Client: The target is an acyl carrier protein from Azospirillum, possibly just one domain of it: MTTTQDLDHALVGLFETDLNVAVPSADTDLLEGGLLNSVTFVELVMLLEERFGVTVPIDDIEVEQFRTIHQIALFVGSLLADQRRVAAA

My starting binder is a nanobody: QVQLQESGGGLVQAGGSLRLSCAASGSVDSIDSMGWYRQAPGKQRELVAVIGEDQTRYADSVKGRFTISRDNAKNTVYLQMDSLRPEDTAVYYCNALVFGTTIRAYWGQGTQVTVSS

Folding the sequences together gives this model.
Amino acid sequence: MTTTQDLDHALVGLFETDLNVAVPSADTDLLEGGLLNSVTFVELVMLLEERFGVTVPIDDIEVEQFRTIHQIALFVGSLLADQRRVAAA
Amino acid sequence: QVQLQESGGGLVQAGGSLRLSCAASGSVDSIDSMGWYRQAPGKQRELVAVIGEDQTRYADSVKGRFTISRDNAKNTVYLQMDSLRPEDTAVYYCNALVFGTTIRAYWGQGTQVTVSS
């Protein structure tokens, strides 16, 4: 079972390893400091879909959902929960 | 509002080359990045390449064979595809992202690339 803490840790690793961005904590503002821009956002979405088996609705995203790693973890968790709910219906 | 028009797709033999173009019109000053995605029958759409102000990124499967470039004067991005393989066969879509309070994605209609063996 994947918890939010597990997602926080996995995402910090993903940022460092796959995006080459060192993020000090899950609460670091990614947008204000430019750690996440439109190019790295595209790459992040691809990585999230690949790693977590989710579909990210790229046309319908509030930018605030990507402000911190913790917010991204909550977003991914919600996508996973929605997929489980649809599959059980 | 951004409108994207693709061109350059077609049929080519393996080992050949194609160059795709995508011309942007409308609110082009607001575009933060442009890129190319592709979708083969029965597969999920996948990123091919993206270009922003200072950065480019490529899918591992196309590195060294494909080159994305931008002509800012024409608001046009290009995808030079060399050493084409049958597995590159797909519909290729141009994409533009606008980062504001929301993230807006704009898509072209797609252009078919078919690589015969």

Where does it sit?

Consultant: On the target's helical residues S38, V39, F41, V42, E43, M46 and V63, plus loop residues N37 and I58 through E62. Numbering is sequential along each chain, not an antibody scheme. All structures and binding effects here are predictions rather than measurements.

Client: Evaluate the effect of R57H+T101S+I103D on the nanobody's affinity.

Consultant: Predicted affinity falls sharply, with no reliable pose. Originally, R57 in CDR2 forms a salt bridge with target E43, while in CDR3, T101 hydrogen-bonds to target V63 through the backbone and I103 rests against target F41, I61 and V63. Burying aspartate there is plausibly costly, though no substitution is isolated.

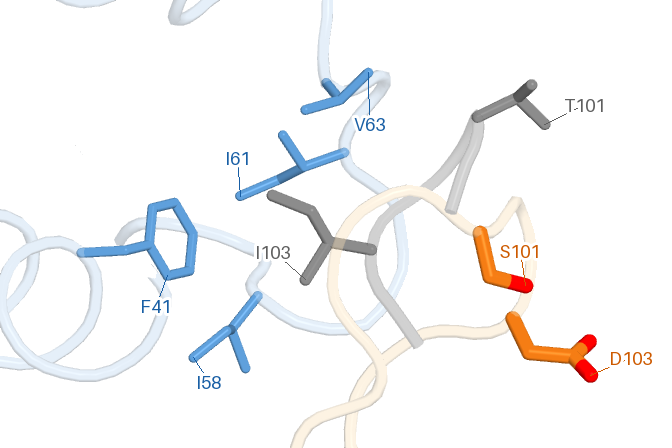
I103D and T101S overlaid on the earlier pose near target F41, I61 and V63, with old side chains gray, new ones orange and target residues blue. These views use one predicted model apiece and draw its polar contacts as dashes; the text counts only contacts that most of the models share.

Client: Should I expect S33D+R57L+L97V to leave binding intact, or change it?

Consultant: Expect a change, much for the worse, with no dependable pose. S33 in CDR1 originally grazes target S38 and V39, and L97 in CDR3 covers target F41 and V42. Added charge, a shorter side chain or the missing salt bridge could each contribute.

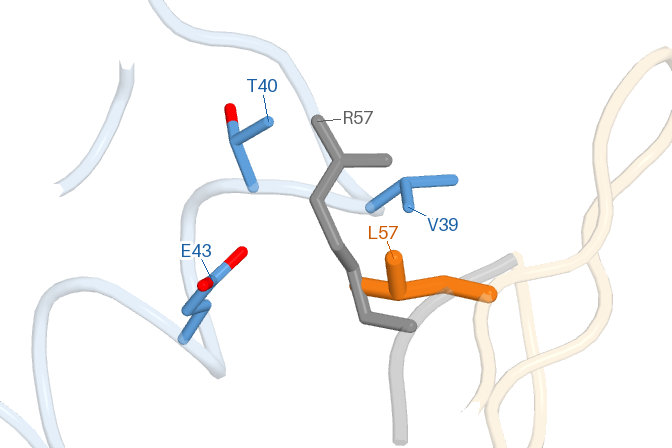
R57L beside target V39, T40 and E43.

Client: What would S33K+Q55M+L97K do to binding strength, if anything?

Consultant: Probably weaken it greatly; the placement becomes uncertain. Methionine cannot reproduce the hydrogen bond from Q55 in CDR2 to target N37, and lysine at 97 would bring charge to a greasy surface. Their effects cannot be separated from S33K.

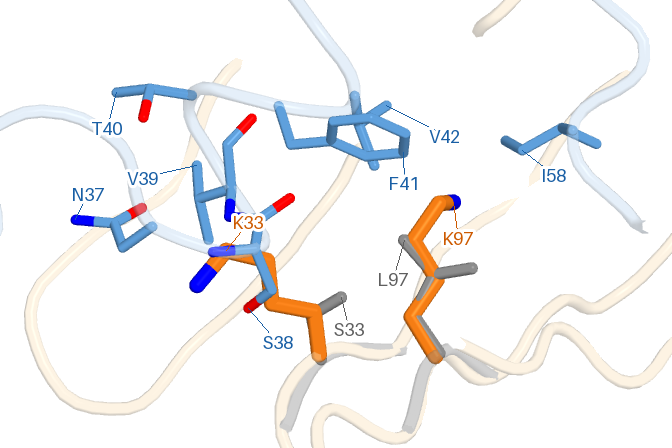
L97K and S33K overlaid on the earlier pose near target S38, V39, F41 and V42.

Client: Would D32N+F99M+I103V make a stronger or weaker binder?

Consultant: Neither; it is predicted to be comparable, so the start remains the running best. N32 in CDR1 keeps the backbone hydrogen bond to target S38. M99 in CDR3 retains target S38 and F41 but loses N37. V103 gives up target V63 and adds a backbone bond to target D60. Gains and losses may cancel.

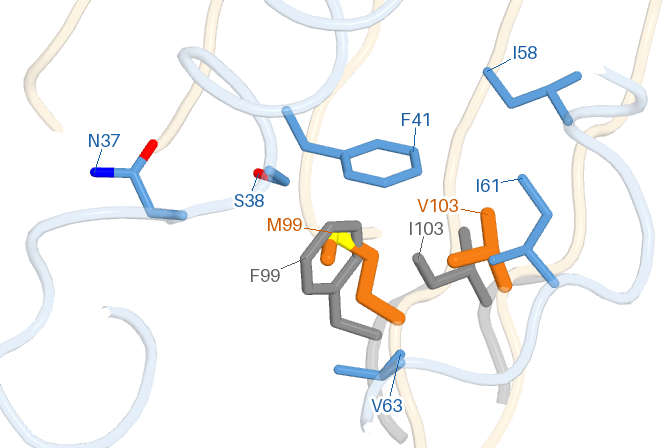
I103V and F99M among target S38, F41, I61 and V63.

Client: Does D32N+I103V+A105T improve complementarity?

Consultant: Yes, predicted binding improves, and this becomes the running best. V103 nestles against target F41, I58 and I61, pairing its backbone with target D60 and I61. T105 keeps alanine's contact with target I58 and adds backbone and side-chain hydrogen bonds to target D59. That suggests a better-anchored CDR3, though the credit is shared.

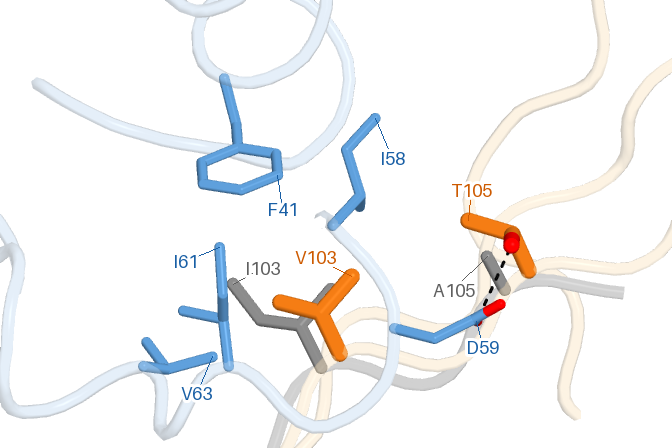
I103V and A105T beside target F41, I58, D59 and I61.

Client: Estimate whether V103A improves, impairs or maintains binding.

Consultant: It likely impairs it. Alanine reaches only target F41, losing I58, I61 and the backbone pairing, and more distant hydrogen bonds also disappear. A lone methyl group seems too small to seat the loop.

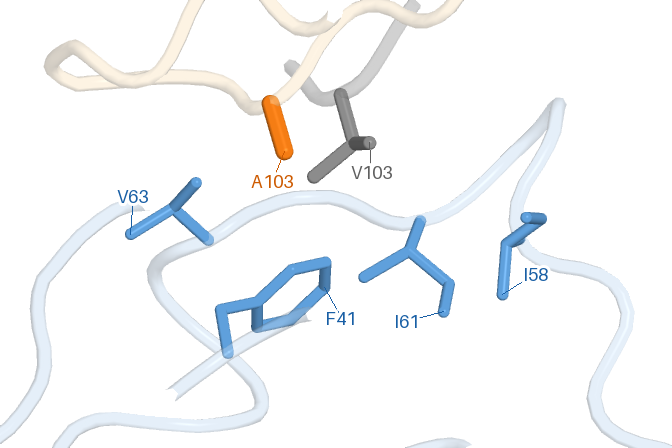
V103A facing target F41, I58 and I61.

Client: How does S33D+F99Y+T105P affect affinity?

Consultant: Computed affinity drops steeply, and no trustworthy pose emerges. Proline lacks the backbone NH and hydroxyl that threonine can offer target D59. Tyrosine adds a polar group near target F41, and S33D adds charge near target V39. Any could be responsible.

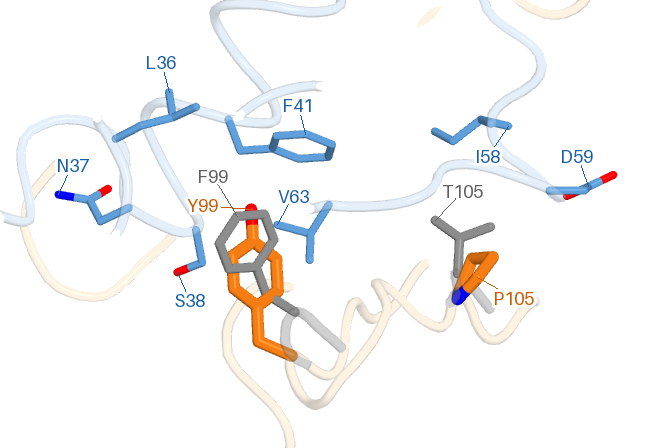
F99Y and T105P near target S38, F41, I58 and D59.

Client: Would R57N leave binding intact?

Consultant: No, the prediction changes for the worse. In the running best, R57 lies against target V39 and E43, forms the salt bridge and hydrogen-bonds to the backbone of target L19. Asparagine keeps only a hydrogen bond to E43, which apparently cannot replace that combination of packing and polar contacts.

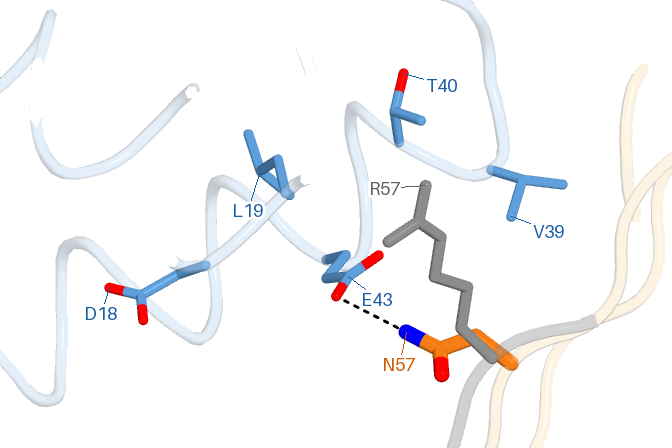
R57N near target L19, V39 and E43.

Client: What would you expect from V103I?

Consultant: Probably weaker binding. Isoleucine touches target F41 and V63 but loses target I58, I61 and the backbone pairing, while T105 loses its backbone bond to target D59. The extra carbon may push the loop out of position. Valine thus beats both a smaller and a larger residue.

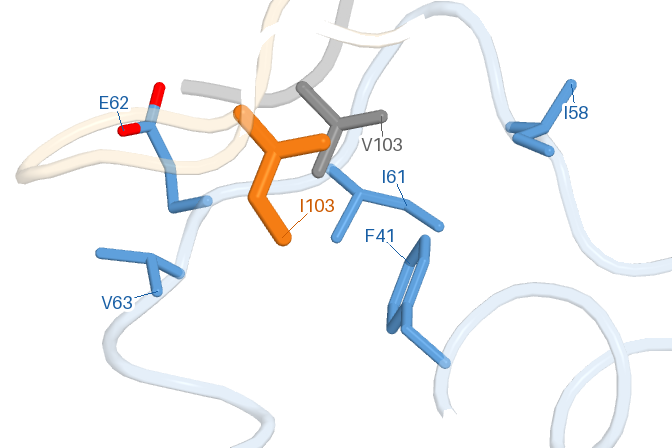
V103I among target F41, I58, I61 and V63.

Client: With F99M alone, is the binder stronger or weaker?

Consultant: Stronger, as modelled, making this the running best. Methionine touches the same target residues as phenylalanine: N37, S38, F41 and V63. Its flexible chain may fit more comfortably, but the contacts themselves do not explain the gain.

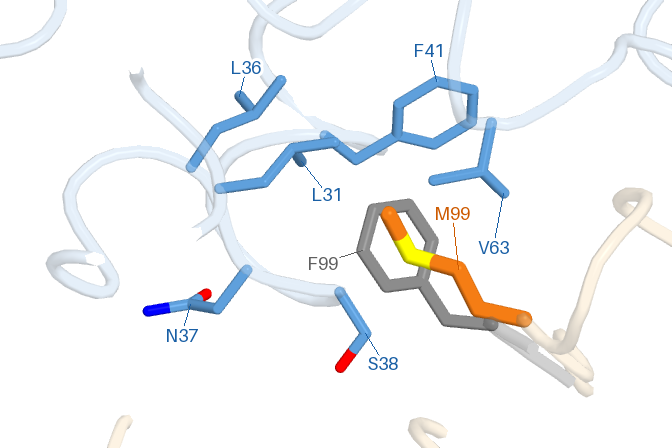
F99M beside target N37, S38, F41 and V63.

Client: Does N32G+R57H+G100I improve the fit?

Consultant: No, predicted binding is essentially unchanged, so the running best stands. G32 loses the hydrogen bond to target S38, and I100, like glycine, only brushes target V63. H57 packs against and hydrogen-bonds to target E43, so the salt bridge appears dispensable in this combination.

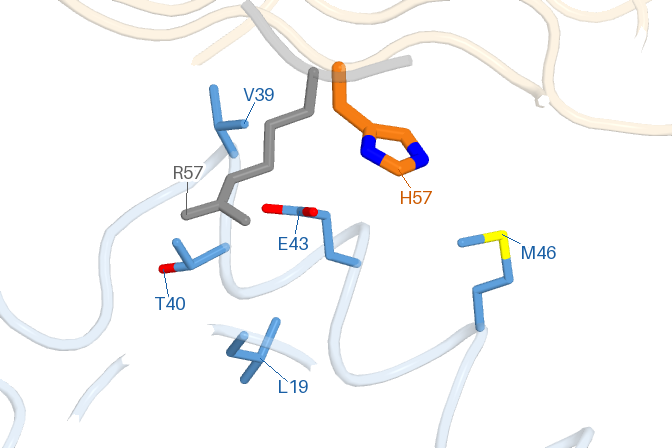
R57H near target L19, V39 and E43.

Client: Does R104K improve, impair or maintain binding?

Consultant: It likely maintains it, and is not carried forward. Lysine preserves this CDR3 position's salt bridge with target D60, suggesting that either positive side chain serves.

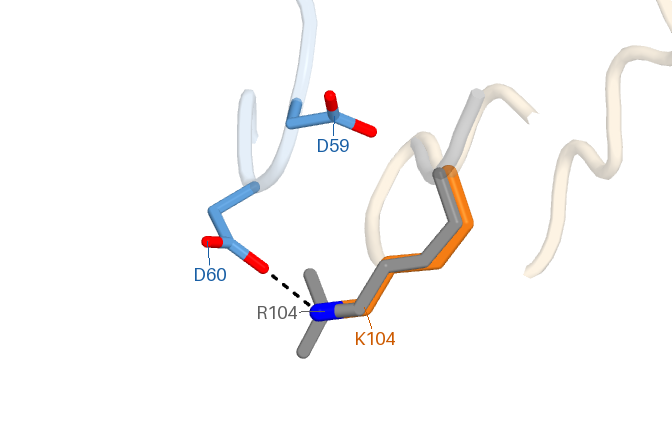
R104K next to target D59 and D60.

Client: Evaluate the effect of I51L+M99L+T105Y on affinity.

Consultant: Predicted affinity decreases greatly. Position 51 in CDR2 only skims target V39 either way. L99 loses target N37 and V63, and Y105 gains target F41 but gives up both hydrogen bonds to D59. Binder T102 also leaves target D60 through E62, so the bulky tyrosine may displace the loop, though it is not tested alone.

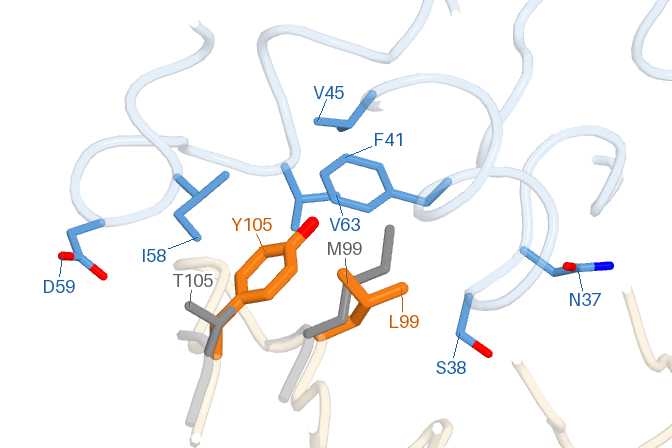
M99L and T105Y near target F41, I58, D59 and V63.

Client: Should I expect Q55D+T56S+R57L to change binding?

Consultant: Yes, for the better in the prediction, and this is now the running best. Q55 by this stage only touches target V39; D55 keeps that contact and restores a hydrogen bond to target N37. S56 now grazes target V39. L57 rests against target E43, without the salt bridge or the bond to target L19. The N37 bond may compensate, but these substitutions share the credit. R57L also appears in an earlier, much poorer variant, so its partners evidently matter.

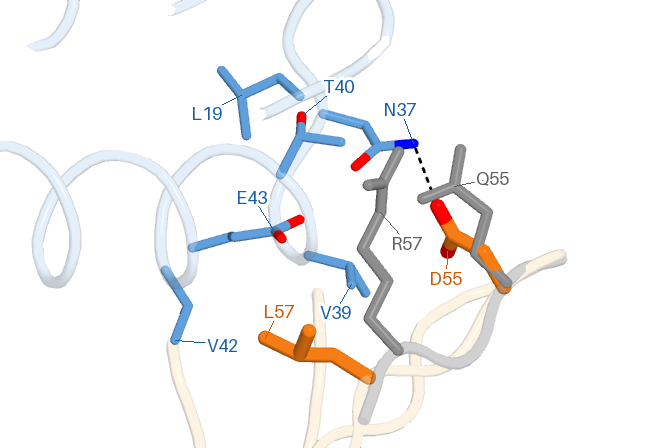
R57L and Q55D beside target N37, V39 and E43.

Client: What would G100A+T101K+R104L do to binding strength?

Consultant: Probably weaken it considerably. A100 still hardly meets target V63, and K101 keeps the backbone bond to it, but L104 loses the salt bridge with target D60. That is the visible loss, although replacing glycine could also strain the loop.

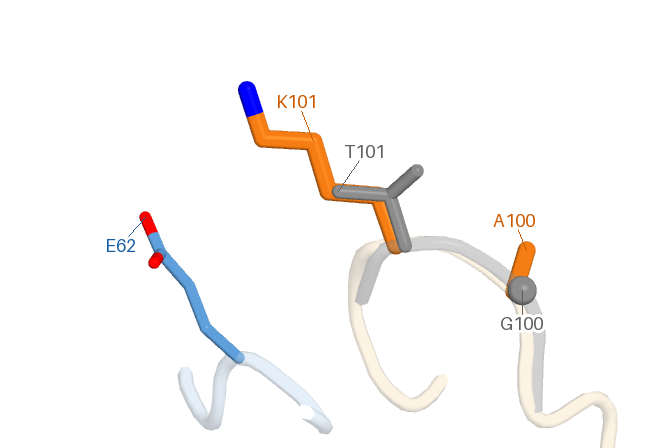
T101K and G100A near target E62.

Client: Would M99Q give a stronger or weaker binder?

Consultant: Far weaker by prediction, with no reliable pose. M99 lies against target S38, F41 and V63. Glutamine is similar in length, so its polar amide is the likely problem on this largely nonpolar patch.

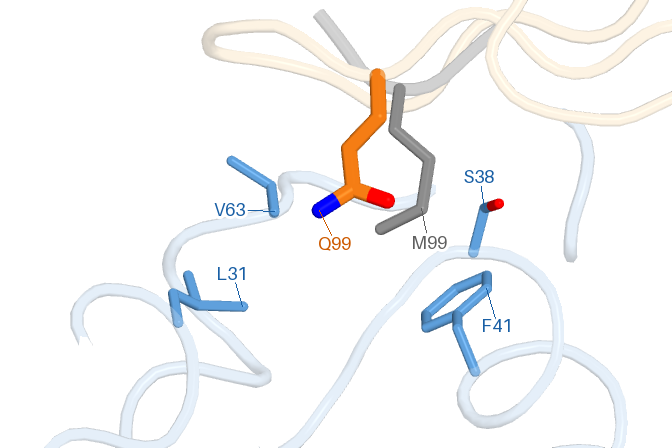
M99Q near target S38, F41 and V63.

Client: Which design is best overall?

Consultant: The one carrying D32N+Q55D+T56S+R57L+F99M+I103V+A105T. Its predicted binding is far better than the start's, and its modelled interface is confident: QVQLQESGGGLVQAGGSLRLSCAASGSVDSINSMGWYRQAPGKQRELVAVIGEDDSLYADSVKGRFTISRDNAKNTVYLQMDSLRPEDTAVYYCNALVMGTTVRTYWGQGTQVTVSS

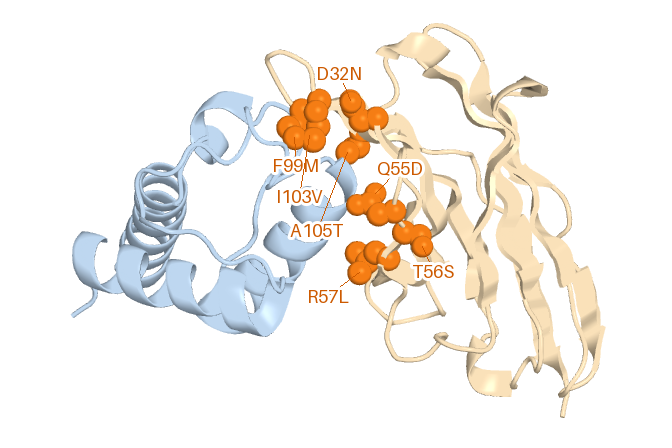
The final complex, with the target pale blue, the binder pale orange and side chains that differ from the start as orange spheres.

Client: What does this target want from a binder?

Consultant: The predictions favor nonpolar side chains around target F41, supplied by binder L97, M99 and V103. Methionine beats phenylalanine at 99, and valine seems the right size at 103, where the backbone pairs with target D60 and I61. Binder T101 adds a backbone bond to target V63.

Around that core, they favor polar partners: threonine at 105 for target D59, a positive residue at 104 for target D60 and, on less direct evidence, aspartate at 55 for target N37. Position 57 can do without a salt bridge in some combinations, though asparagine alone is unfavorable.

They argue against glutamine at 99 and alanine or isoleucine at 103. Charge at 33, 97 or 103, proline or tyrosine at 105, and leucine at 104 also look risky, but those appear only alongside other substitutions.